How a nanobody meets a fatty acid-binding protein: replacements at the interface

The target is Fatty acid-binding protein 1 from Eumalacostraca, a member of a family known for carrying fatty acids inside cells. The binder is a nanobody of 124 residues. All structures and outcomes below are computed, not measured; whether any of these designs truly binds is unknown.

Target sequence: MSIAGKYVLSGNEKYADWLSAVGIPADLAAKLEAAKPSLDVTQSGNDIVIKTTAGDKNFTNTITLGKESQATLPGGIEYTVKLTLSGTTLNGTWDFGGKTGTATVEFTADGVTQTMIYNNIASKRIYSRQ
Starting design: QVQLQESGGGLVQAGGSLRLSCAASEHLIFAKAVGWFRQAPGKEREFVAAIRWRDDSTYYADSVKGRFTISRDNAKRTQYLQMSSLKPEDTAVYYCAALWLSDNITDPDEYEYWGQGTQVTVSS

Predicted starting complex, target first:
Amino acid sequence: MSIAGKYVLSGNEKYADWLSAVGIPADLAAKLEAAKPSLDVTQSGNDIVIKTTAGDKNFTNTITLGKESQATLPGGIEYTVKLTLSGTTLNGTWDFGGKTGTATVEFTADGVTQTMIYNNIASKRIYSRQ
Amino acid sequence: QVQLQESGGGLVQAGGSLRLSCAASEHLIFAKAVGWFRQAPGKEREFVAAIRWRDDSTYYADSVKGRFTISRDNAKRTQYLQMSSLKPEDTAVYYCAALWLSDNITDPDEYEYWGQGTQVTVSS
Repeated sequence: MSIAGKYVLSGNEKYADWLSAVGIPADLAAKLEAAKPSLDVTQSGNDIVIKTTAGDKNFTNTITLGKESQATLPGGIEYTVKLTLSGTTLNGTWDFGGKTGTATVEFTADGVTQTMIYNNIASKRIYSRQ
Repeated sequence: QVQLQESGGGLVQAGGSLRLSCAASEHLIFAKAVGWFRQAPGKEREFVAAIRWRDDSTYYADSVKGRFTISRDNAKRTQYLQMSSLKPEDTAVYYCAALWLSDNITDPDEYEYWGQGTQVTVSS
């Protein structure tokens, strides 16, 4: 099964809580949690390119496996990740202004689940495959 | 909720200097930019200066370039606007603001959080 595909956000768990814990103001975190982005994922070698569309905003991230790469929260706020791929699961860490935690992105036939952990907050973004 | 508070305004003679401070109720180190805008009576708010969070890049309106310097102290949650060689046309209410979502650093409508302003009056 390829990780390449198109995905649309279908659910969240504790995402606004995670955003607030890493330093996003609570009122802004609530707005960002309400966004419903779609993703267009392609892979070329060690580069995973993720094109995100949320309303009128578009942005693209290139995740180079094993190397620090730029990632983007809804709304365009930038942070970094360092991820490796095992099967169809990305694993590694995120860094947001010196705060850090673990990241897992699991691709299945049904979609993708992004898990971001900080302290005792395990947040999830759940996307359905289109 | 982010709250911003300006201080350091006042009355100064032309050619003088002032240092404005902007204190934040929370860390702003994750914002894209923190900036200053000003509004003179009967005019719209205009961009003065900004500093970008991740690389400390600074941006200045042409009217203040070379005379004003923006800086920040992330440990104190404070940014500063050092104003030198002040002119009567610099008279305005100066506002501190924080930008999170937009890349348009000079557009006041894009900034999410604002202070209440501090008056700067430059006498001739």

Residues are numbered sequentially along each chain. In its predicted pose, the starting design sits over a helical stretch of the target around Pro25 and Leu28 and the neighboring strands and loops around Gly75, Ile77 and Phe96. From the binder's CDR1, Phe30 rests against target Gly23, Phe96 and Gly97, while the side chain of Lys32 hydrogen-bonds to the backbone of Gly76. From CDR2, Arg54 does the same to the backbone of Glu78. From CDR3, Trp100 covers target Ile24, Pro25 and Leu28, Leu101 lies on Gly75, and Tyr113 meets Pro25 and Asp27, with a hydrogen bond to Asp27. Framework Val2 also leans on Pro25. This design is the first template.

1. Problem: The first mutant carries Arg54→Gly/Leu101→Ile/Tyr113→Asp. In the template, Arg54 holds the backbone of target Glu78, Leu101 lies on Gly75, and Tyr113 touches Pro25 and Asp27. Can shorter or differently shaped side chains do these jobs? Solution: The mutant ranks far worse, and the template stands. The model gives no dependable placement for any of the three new residues, so their contacts cannot be read. One likely contributor is charge, since Asp113 would bring a negative group toward the target's own Asp27.

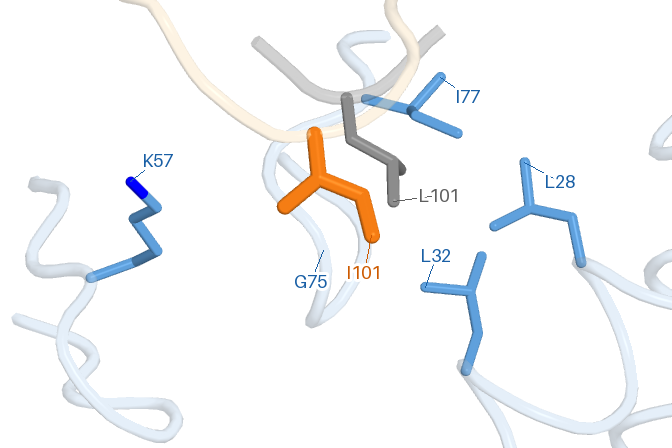
Close-up of Leu101→Ile with target residues Leu28, Leu32, Lys57, Gly75 and Ile77; the old side chain is gray, the new one orange and the target blue. Throughout, dashed lines are the polar contacts of just the one model drawn; the text goes by what most predictions agree on, which may be fewer bonds.

2. Problem: Now Phe30→Tyr/Tyr113→Trp. Phe30, in CDR1, lies against target Gly23, Phe96 and Gly97; Tyr113, in CDR3, meets Pro25 and Asp27. Both replacements stay aromatic. Is that enough? Solution: Predicted affinity decreases sharply, and the template is kept. Again the pose is too uncertain to show what Tyr30 or Trp113 would touch. The extra bulk of Trp113 may be hard to accommodate, though the two replacements cannot be told apart.

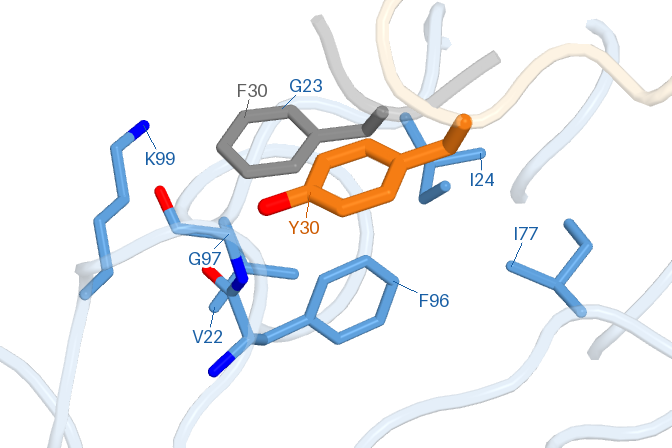
Close-up of Phe30→Tyr beside target residues Gly23, Ile24, Ile77, Phe96 and Gly97.

3. Problem: Consider Arg54→Ser/Tyr113→Asn. Arg54 hydrogen-bonds to the backbone of target Glu78, and Tyr113 contacts Pro25 and Asp27. Both newcomers are polar but smaller. Will polarity suffice? Solution: This pair is computed to be highly unfavorable, so the template does not change. Neither Ser54 nor Asn113 is placed reliably. A plausible reason is that Asn113 offers less nonpolar surface to Pro25 than Tyr does.

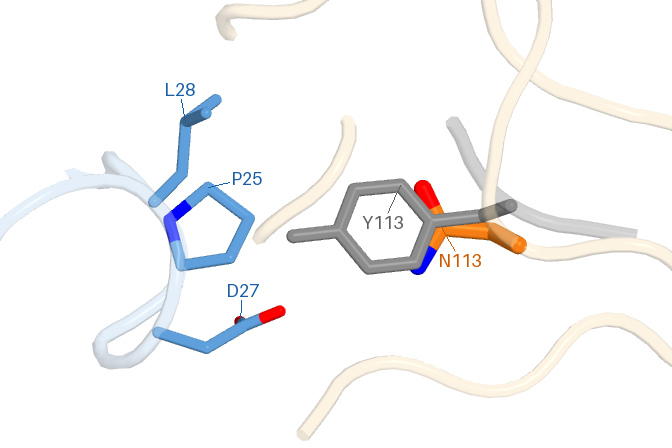
Close-up of Tyr113→Asn, the variant laid onto the earlier design's pose, with target residues Pro25, Asp27 and Leu28.

4. Problem: The next mutant has Phe30→Gly/Arg54→Lys. The first removes the whole ring that lies on target Gly23, Phe96 and Gly97; the second keeps the positive charge near Glu78 but changes its carrier. What happens to the interface? Solution: The mutant ranks far better and becomes the template, with Gly30 and Lys54 carried forward. Gly30 only brushes target Ile77 and Phe96, but the binder's Ile29 now rests on Gly23 and Phe96, and Lys54 forms a salt bridge with Glu78. Losing the bulk at position 30 may be what lets Ile29 in, although the shares of the two replacements remain unknown.

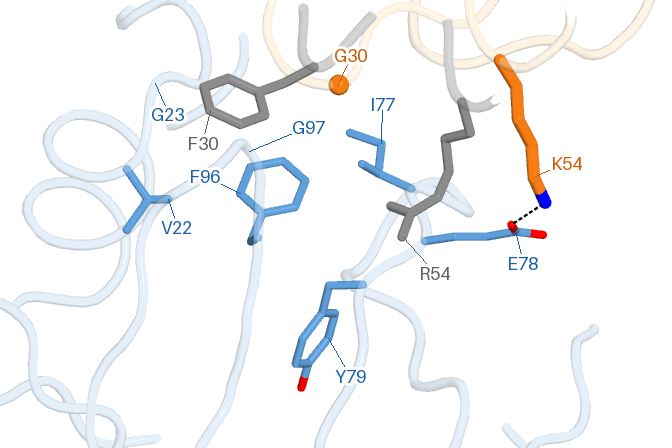
Close-up of Phe30→Gly and Arg54→Lys with target residues Gly23, Ile77, Glu78, Phe96 and Gly97.

5. Problem: Take Ile29→Ala/Trp100→Tyr/Asn104→Asp. Ile29 lies on target Gly23 and Phe96; Trp100 covers Pro25, Leu28 and Ile77; Asn104, also in CDR3, has no steady contact with the target. Can the interface spare some bulk? Solution: The mutant ranks worse, though not drastically, and the template stays. Ala29 still reaches Gly23 and Phe96, Tyr100 keeps Pro25 and Leu28 but gives up Ile77, and Asp104 touches nothing steadily. Lys54 even gains packing against Glu78. The smaller surface of Tyr100 may cost something, but the contacts do not settle the matter.

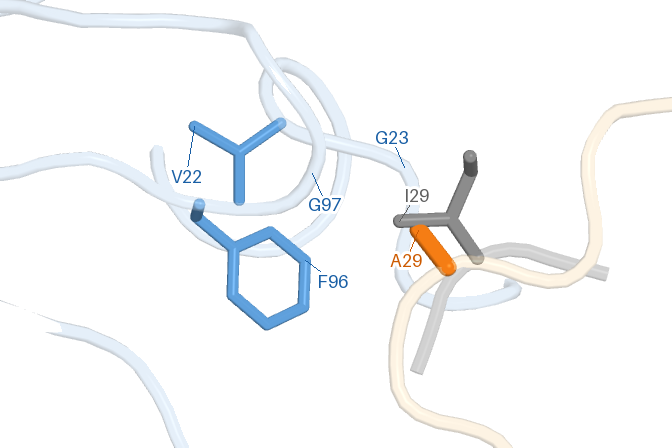
Close-up of Ile29→Ala with target residues Gly23, Phe96 and Gly97.

6. Problem: Ile29→Ala returns in new company, with Asp56→Gly/Tyr113→Leu. Ile29 lies on target Gly23 and Phe96, Asp56 in CDR2 has no steady contact, and Tyr113 touches Pro25 and Asp27, with its hydrogen bond to the latter. Does the company matter? Solution: The trio is predicted to be advantageous, and Ala29, Gly56 and Leu113 enter the template. Ala29 keeps Phe96, Leu113 keeps Pro25 but not Asp27, and Gly56 remains out of contact. Elsewhere, the binder's Glu26 gains a salt bridge with target Lys99 and His27 settles on Gly97, while the backbone of Leu101 lets go of Lys57. The new pairing of opposite charges may explain part of the gain.

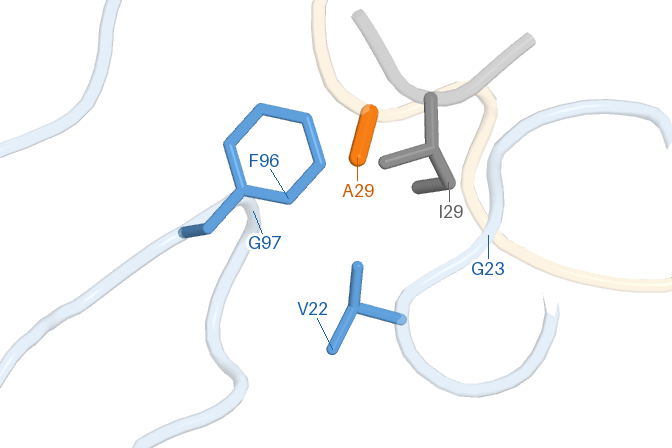
Close-up of Ile29→Ala with target residues Val22, Gly23, Phe96 and Gly97.

7. Problem: Next comes Ala29→Lys/Trp100→Val. Ala29 sits against target Phe96, and Trp100 spans Pro25, Leu28 and Ile77. Could a long charged chain and a small nonpolar one take over? Solution: The change is predicted to be severely damaging, and the template holds. No trustworthy pose emerges for either residue. Lys29 would place positive charge in the neighborhood of target Lys99, which is one possible reason.

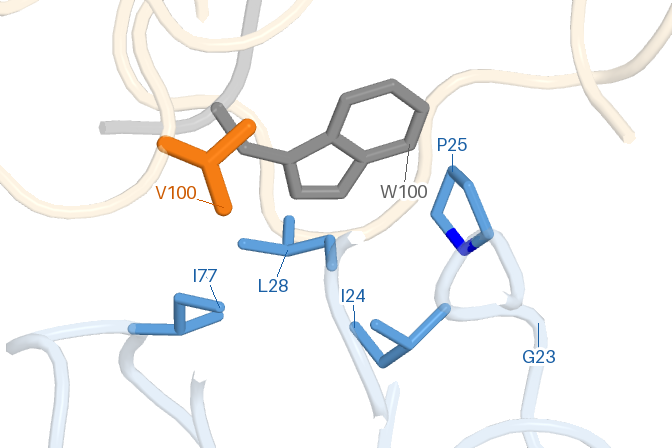
Close-up of Trp100→Val with target residues Ile24, Pro25, Leu28 and Ile77.

8. Problem: Three CDR3 positions change together: Leu101→Arg/Glu112→Asp/Leu113→Ile. Leu101 lies among target Leu28, Leu32, Gly75 and Ile77; Glu112 touches Leu28; Leu113 touches Pro25. Which matters more here, shape or charge? Solution: Predicted affinity falls steeply, leaving the template as it was. Asp112 and Ile113 keep their predecessors' contacts. Arg101 keeps Leu28 and Leu32 and its backbone hydrogen-bonds to Lys57, but it loses Gly75 and Ile77, and the Glu26 salt bridge with Lys99 disappears. Arg101 also ends up near target Lys31, and this meeting of like charges is a reasonable suspect.

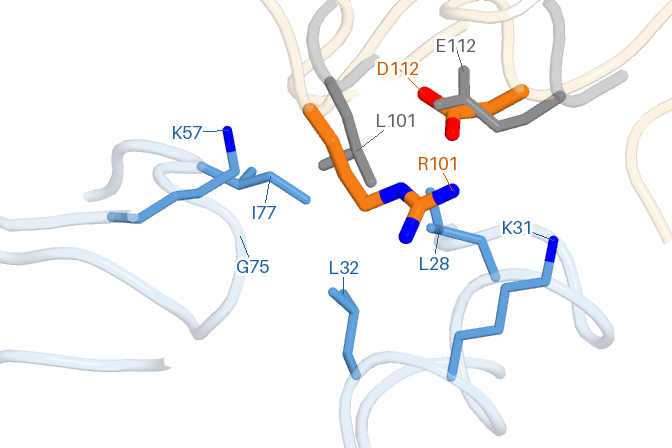
Close-up of Leu101→Arg and Glu112→Asp with target residues Leu28, Lys31, Leu32, Gly75 and Ile77.

9. Problem: Now Ala29→Arg/Leu99→Asp/Leu101→Ala. Ala29 rests on target Phe96, Leu99 in CDR3 makes no steady contact, and Leu101 fills the space by Leu28, Leu32, Gly75 and Ile77. Can Arg29 gain what Ala101 gives up? Solution: The mutant ranks far worse; the template is unchanged. Arg29 does gain contacts, touching Phe96, Gly97 and Lys99 and hydrogen-bonding to the backbone of Gly97, but it brings its charge close to that of Lys99. Ala101 retains only a backbone hydrogen bond to Lys57, and Asp99 touches nothing steadily. Val2, Glu26 and His27 lose their contacts too. The shrunken nonpolar surface at position 101 probably hurts, in a share that cannot be separated.

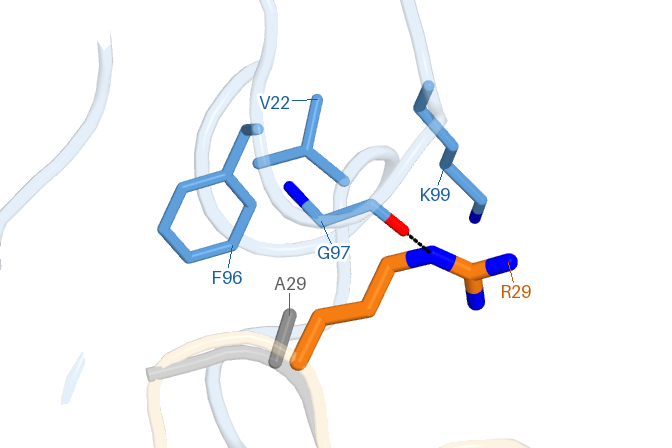
Close-up of Ala29→Arg with target residues Val22, Phe96, Gly97 and Lys99.

10. Problem: Consider Glu26→Met/Gly30→Ala/Leu101→Phe. Glu26 pairs with target Lys99, Gly30 grazes Ile77 and Phe96, and Leu101 lies among Leu28, Leu32, Gly75 and Ile77. Is more nonpolar surface simply better? Solution: The set is computed to be strongly unfavorable, and the template remains. The binder shifts on the target. Met26 reaches Ile77, Ala30 lies on Gly76 with a backbone hydrogen bond to Lys57, and Phe101 rests on Lys31 and Leu32. Glu112 gains a salt bridge with Lys31 and Val2 moves to Phe96, but His27, Ala29 and Trp100 lose their contacts with Gly97, Phe96 and Pro25. Phe101 may be too large for the place Leu101 held.

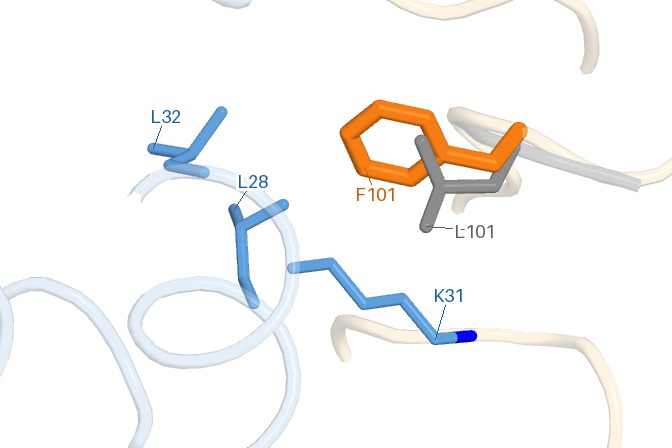
Close-up of Leu101→Phe, the old binder laid onto the new pose, with target residues Leu28, Lys31 and Leu32.

11. Problem: The next pair is His27→Lys/Trp100→Ile. His27 in CDR1 lies on target Gly97, while Trp100 covers Pro25, Leu28 and Ile77. Is a branched nonpolar chain a fair substitute for a large ring system? Solution: Predicted affinity decreases greatly, and the template is retained. The prediction does not fix either newcomer in place. Ile100 has far less surface than Trp to spread over the target, which may be part of the story.

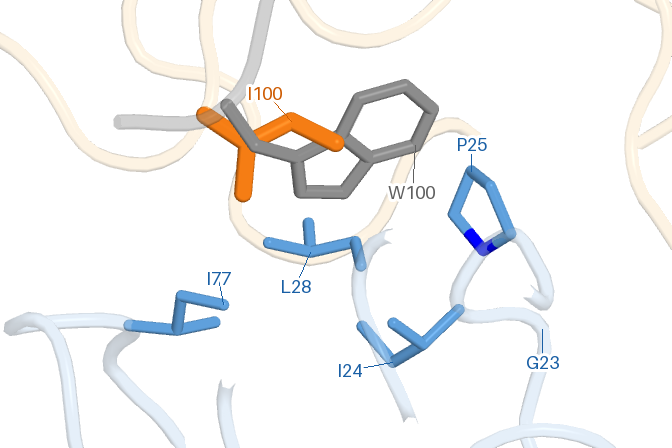
Close-up of Trp100→Ile with target residues Ile24, Pro25, Leu28 and Ile77.

12. Problem: Position 100 changes again, in His27→Asn/Trp53→Arg/Trp100→Tyr. His27 lies on target Gly97, Trp53 in CDR2 has no steady contact, and Trp100 spans Pro25, Leu28 and Ile77. How does Tyr100 fare in this setting? Solution: The mutant ranks better, so Asn27, Arg53 and Tyr100 join the template. The side chain of Asn27 hydrogen-bonds to the backbone of Gly97, Tyr100 keeps Pro25 and Leu28, and Arg53 still touches nothing steadily. Leu101 loses its contact with Leu32. The new polar bond from Asn27 is a likely help, but no mutant tests it alone.

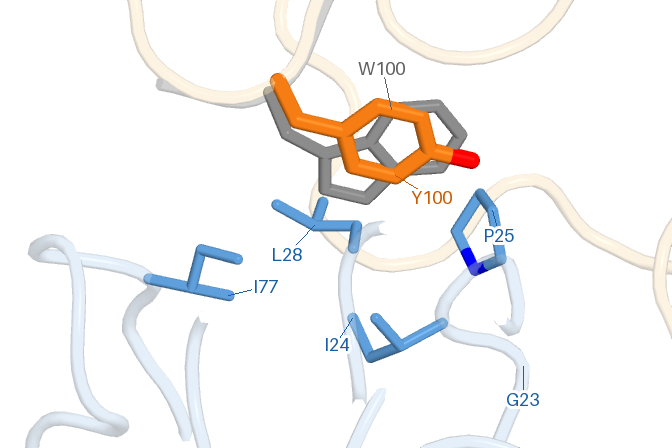
Close-up of Trp100→Tyr with target residues Ile24, Pro25, Leu28 and Ile77.

13. Problem: Here the replacements are Glu26→Leu/Asn27→Thr/Glu112→Ser. Glu26 pairs with target Lys99, Asn27 hydrogen-bonds to the backbone of Gly97, and Glu112 lies on Leu28. Are these polar groups needed? Solution: The mutant is predicted to be badly damaging, and the template stays put. Leu26 has no steady contact, Thr27 just grazes Gly97, and Ser112 still reaches Leu28. Leu26 cannot pair with the charge of Lys99, a plausible source of some of the loss.

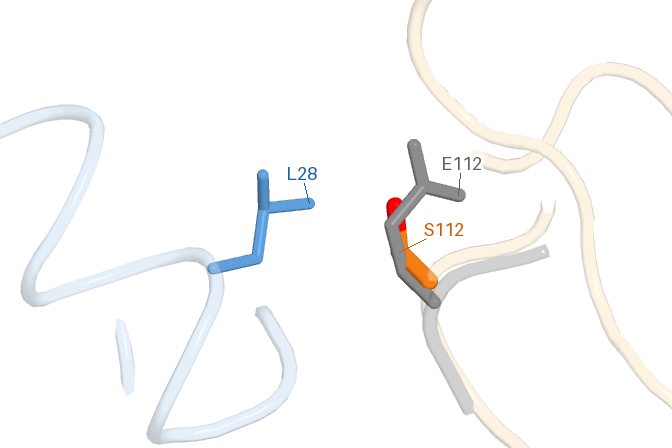
Close-up of Glu112→Ser with target residue Leu28.

14. Problem: Try Glu26→Trp/Tyr100→Leu/Leu113→Phe. Glu26 pairs with target Lys99, Tyr100 touches Pro25 and Leu28, and Leu113 rests on Pro25. Can rings be moved from one position to another? Solution: The mutant ranks far worse, and nothing is carried forward. The model cannot settle where the three new side chains go. Trp26 lacks the negative charge that Lys99 met before, which may weigh against it.

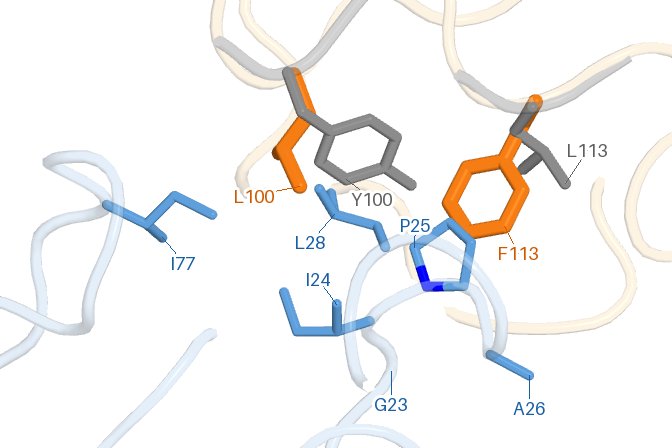
Close-up of Tyr100→Leu and Leu113→Phe, the variant laid onto the earlier design's pose, with target residues Ile24, Pro25, Leu28 and Ile77.

15. Problem: Now everything shrinks: Ala29→Gly/Glu112→Ser/Leu113→Ser. Ala29 lies on target Phe96, Glu112 on Leu28 and Leu113 on Pro25. How much does the small nonpolar surface count? Solution: Predicted affinity drops heavily, and the template is untouched. Gly29 has only slight contact with Phe96 and Gly97, Ser112 with Pro25, Asp27 and Leu28, and Ser113 with Pro25. Val2 also leaves Pro25, Asn27 loses its hydrogen bond to Gly97, and Leu101 leaves Leu28. Reduced nonpolar surface is the natural inference.

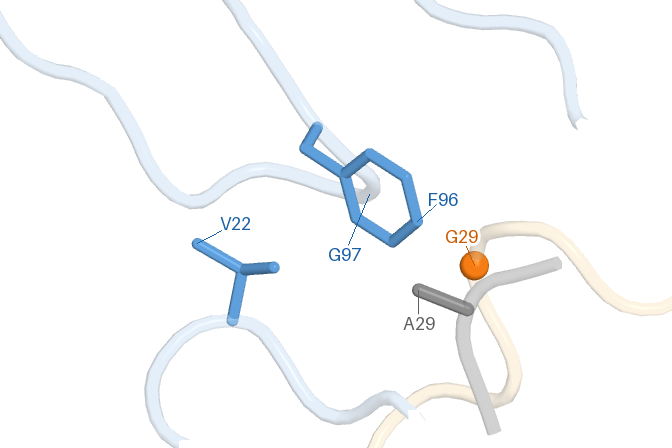
Close-up of Ala29→Gly with target residues Val22, Phe96 and Gly97.

16. Problem: The gentlest-looking set is Tyr100→Phe/Leu101→Ile/Leu113→Ile. Tyr100 touches target Pro25 and Leu28; Leu101 touches Leu28, Gly75 and Ile77; Leu113 touches Pro25. Do near relatives behave alike? Solution: They are computed to be very unfavorable together, and the template persists. Yet all three newcomers keep their predecessors' contacts, and only Val2 loses its hold on Pro25. The contacts do not explain so large a fall.

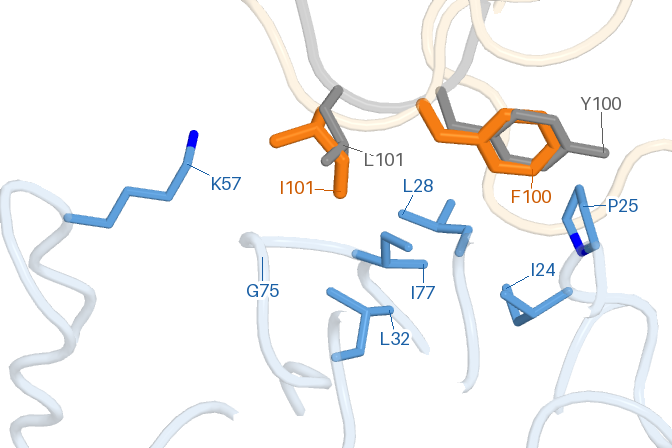
Close-up of Leu101→Ile and Tyr100→Phe with target residues Pro25, Leu28, Gly75 and Ile77.

17. Problem: Next, Gly30→Leu/Tyr100→Leu/Leu101→Met. Gly30 grazes target Ile77 and Phe96, Tyr100 touches Pro25 and Leu28, and Leu101 touches Leu28, Gly75 and Ile77. Do flexible nonpolar chains improve the fit? Solution: The mutant ranks far worse, and the template continues. Leu30 does lie on Ile77 and Phe96, Met101 keeps its predecessor's contacts and adds a backbone hydrogen bond to Lys57, and Lys54 pairs with Glu78. But Leu100 touches only Ile77, and Val2, Asn27 and Ala29 lose their contacts. The missing ring at position 100 may matter, as Pro25 and Leu28 are no longer covered there.

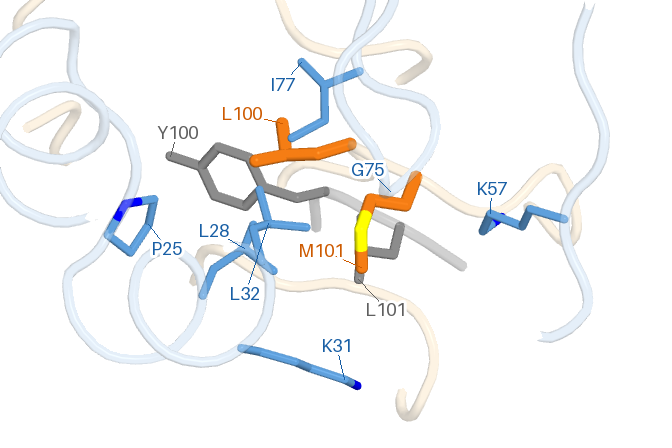
Close-up of Leu101→Met and Tyr100→Leu with target residues Pro25, Leu28, Gly75 and Ile77.

18. Problem: Finally for this series, Glu26→Tyr/Ala29→Ile/Leu101→Phe. Glu26 pairs with target Lys99, Ala29 lies on Phe96, and Leu101 touches Leu28, Gly75 and Ile77. Can larger side chains find new partners? Solution: They find some, but the mutant is predicted to be profoundly damaging, and the template stands. The pose shifts. Tyr26 covers Ile77, Phe96 and Gly97 and hydrogen-bonds to the backbone of Gly97; Ile29 moves to Phe59, Gly76 and Glu78, with a backbone-to-backbone bond to Gly76; Phe101 lies on Lys31 and Leu32. Gln1 and Val2 gain contacts with Gly23 and Ile24, while Val2, Asn27 and Tyr100 lose theirs with Pro25, Gly97 and Pro25. The size of Phe101 is again a possible cause of the shift.

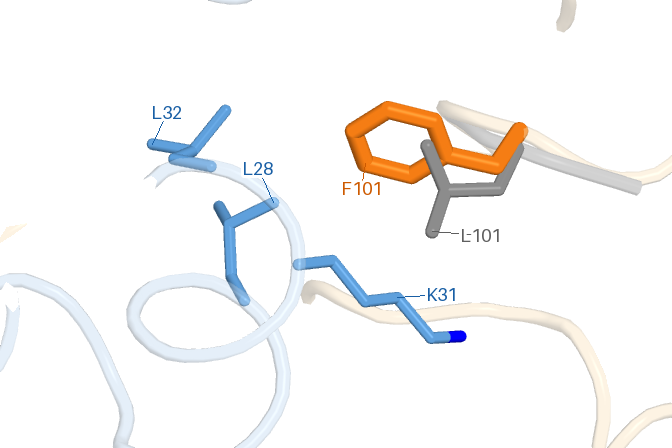
Close-up of Leu101→Phe, the old binder laid onto the new pose, with target residues Leu28, Lys31 and Leu32.

The best design overall is therefore the template set by the twelfth mutant. It ranks far better than the starting design, and its interface is predicted with confidence.

Best design: QVQLQESGGGLVQAGGSLRLSCAASENLAGAKAVGWFRQAPGKEREFVAAIRRKDGSTYYADSVKGRFTISRDNAKRTQYLQMSSLKPEDTAVYYCAALYLSDNITDPDEYELWGQGTQVTVSS

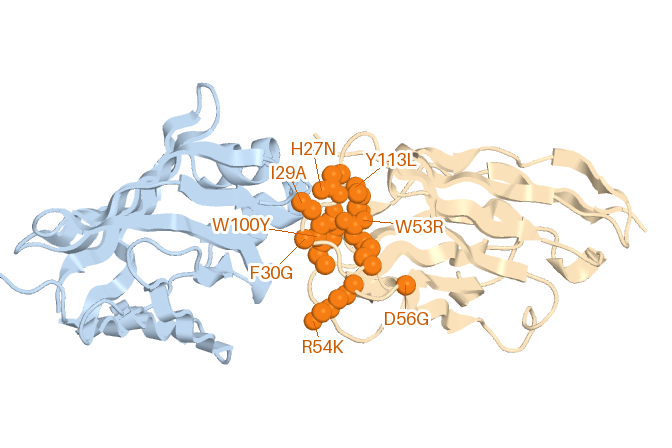
The whole complex, target pale blue and binder pale orange, with the side chains that differ from the start as orange spheres.

What does this target want from a binder? Every mutant combined replacements, so these lessons are what the predictions favor, not isolated effects. In CDR1, they favor a negative Glu26 facing target Lys99; Met, Leu, Trp and Tyr all appear in mutants that rank far worse. Asn27 suits the backbone of Gly97, and a small Ala29 suits Phe96, where Lys, Arg and Gly fare badly in company. Gly30 belongs to the best design, while Tyr, Ala and Leu there accompany large losses. In CDR2, a positive residue at 54 suits the surroundings of Glu78; Lys is in the best design, and Gly and Ser appear only in poor mutants.

In CDR3, position 100 favors a broad ring over Pro25 and Leu28. Tyr serves there, though it ranks worse in one combination and better in another, and even Phe falls in company. Leu101 is the most consistently favored choice, set against Leu28, Gly75 and Ile77: Ile, Arg, Ala, Phe and Met all come with large losses. Glu112 resting on Leu28 and Leu113 on Pro25 are also worth keeping, as is the framework support of Gln1 at Ala26 and Val2 at Pro25. The predictions advise against adding positive charge near Lys31 or Lys99, putting Phe at position 101, and trimming the nonpolar contacts around Pro25 and Leu28. They also counsel modesty: similar contacts do not guarantee a similar rank.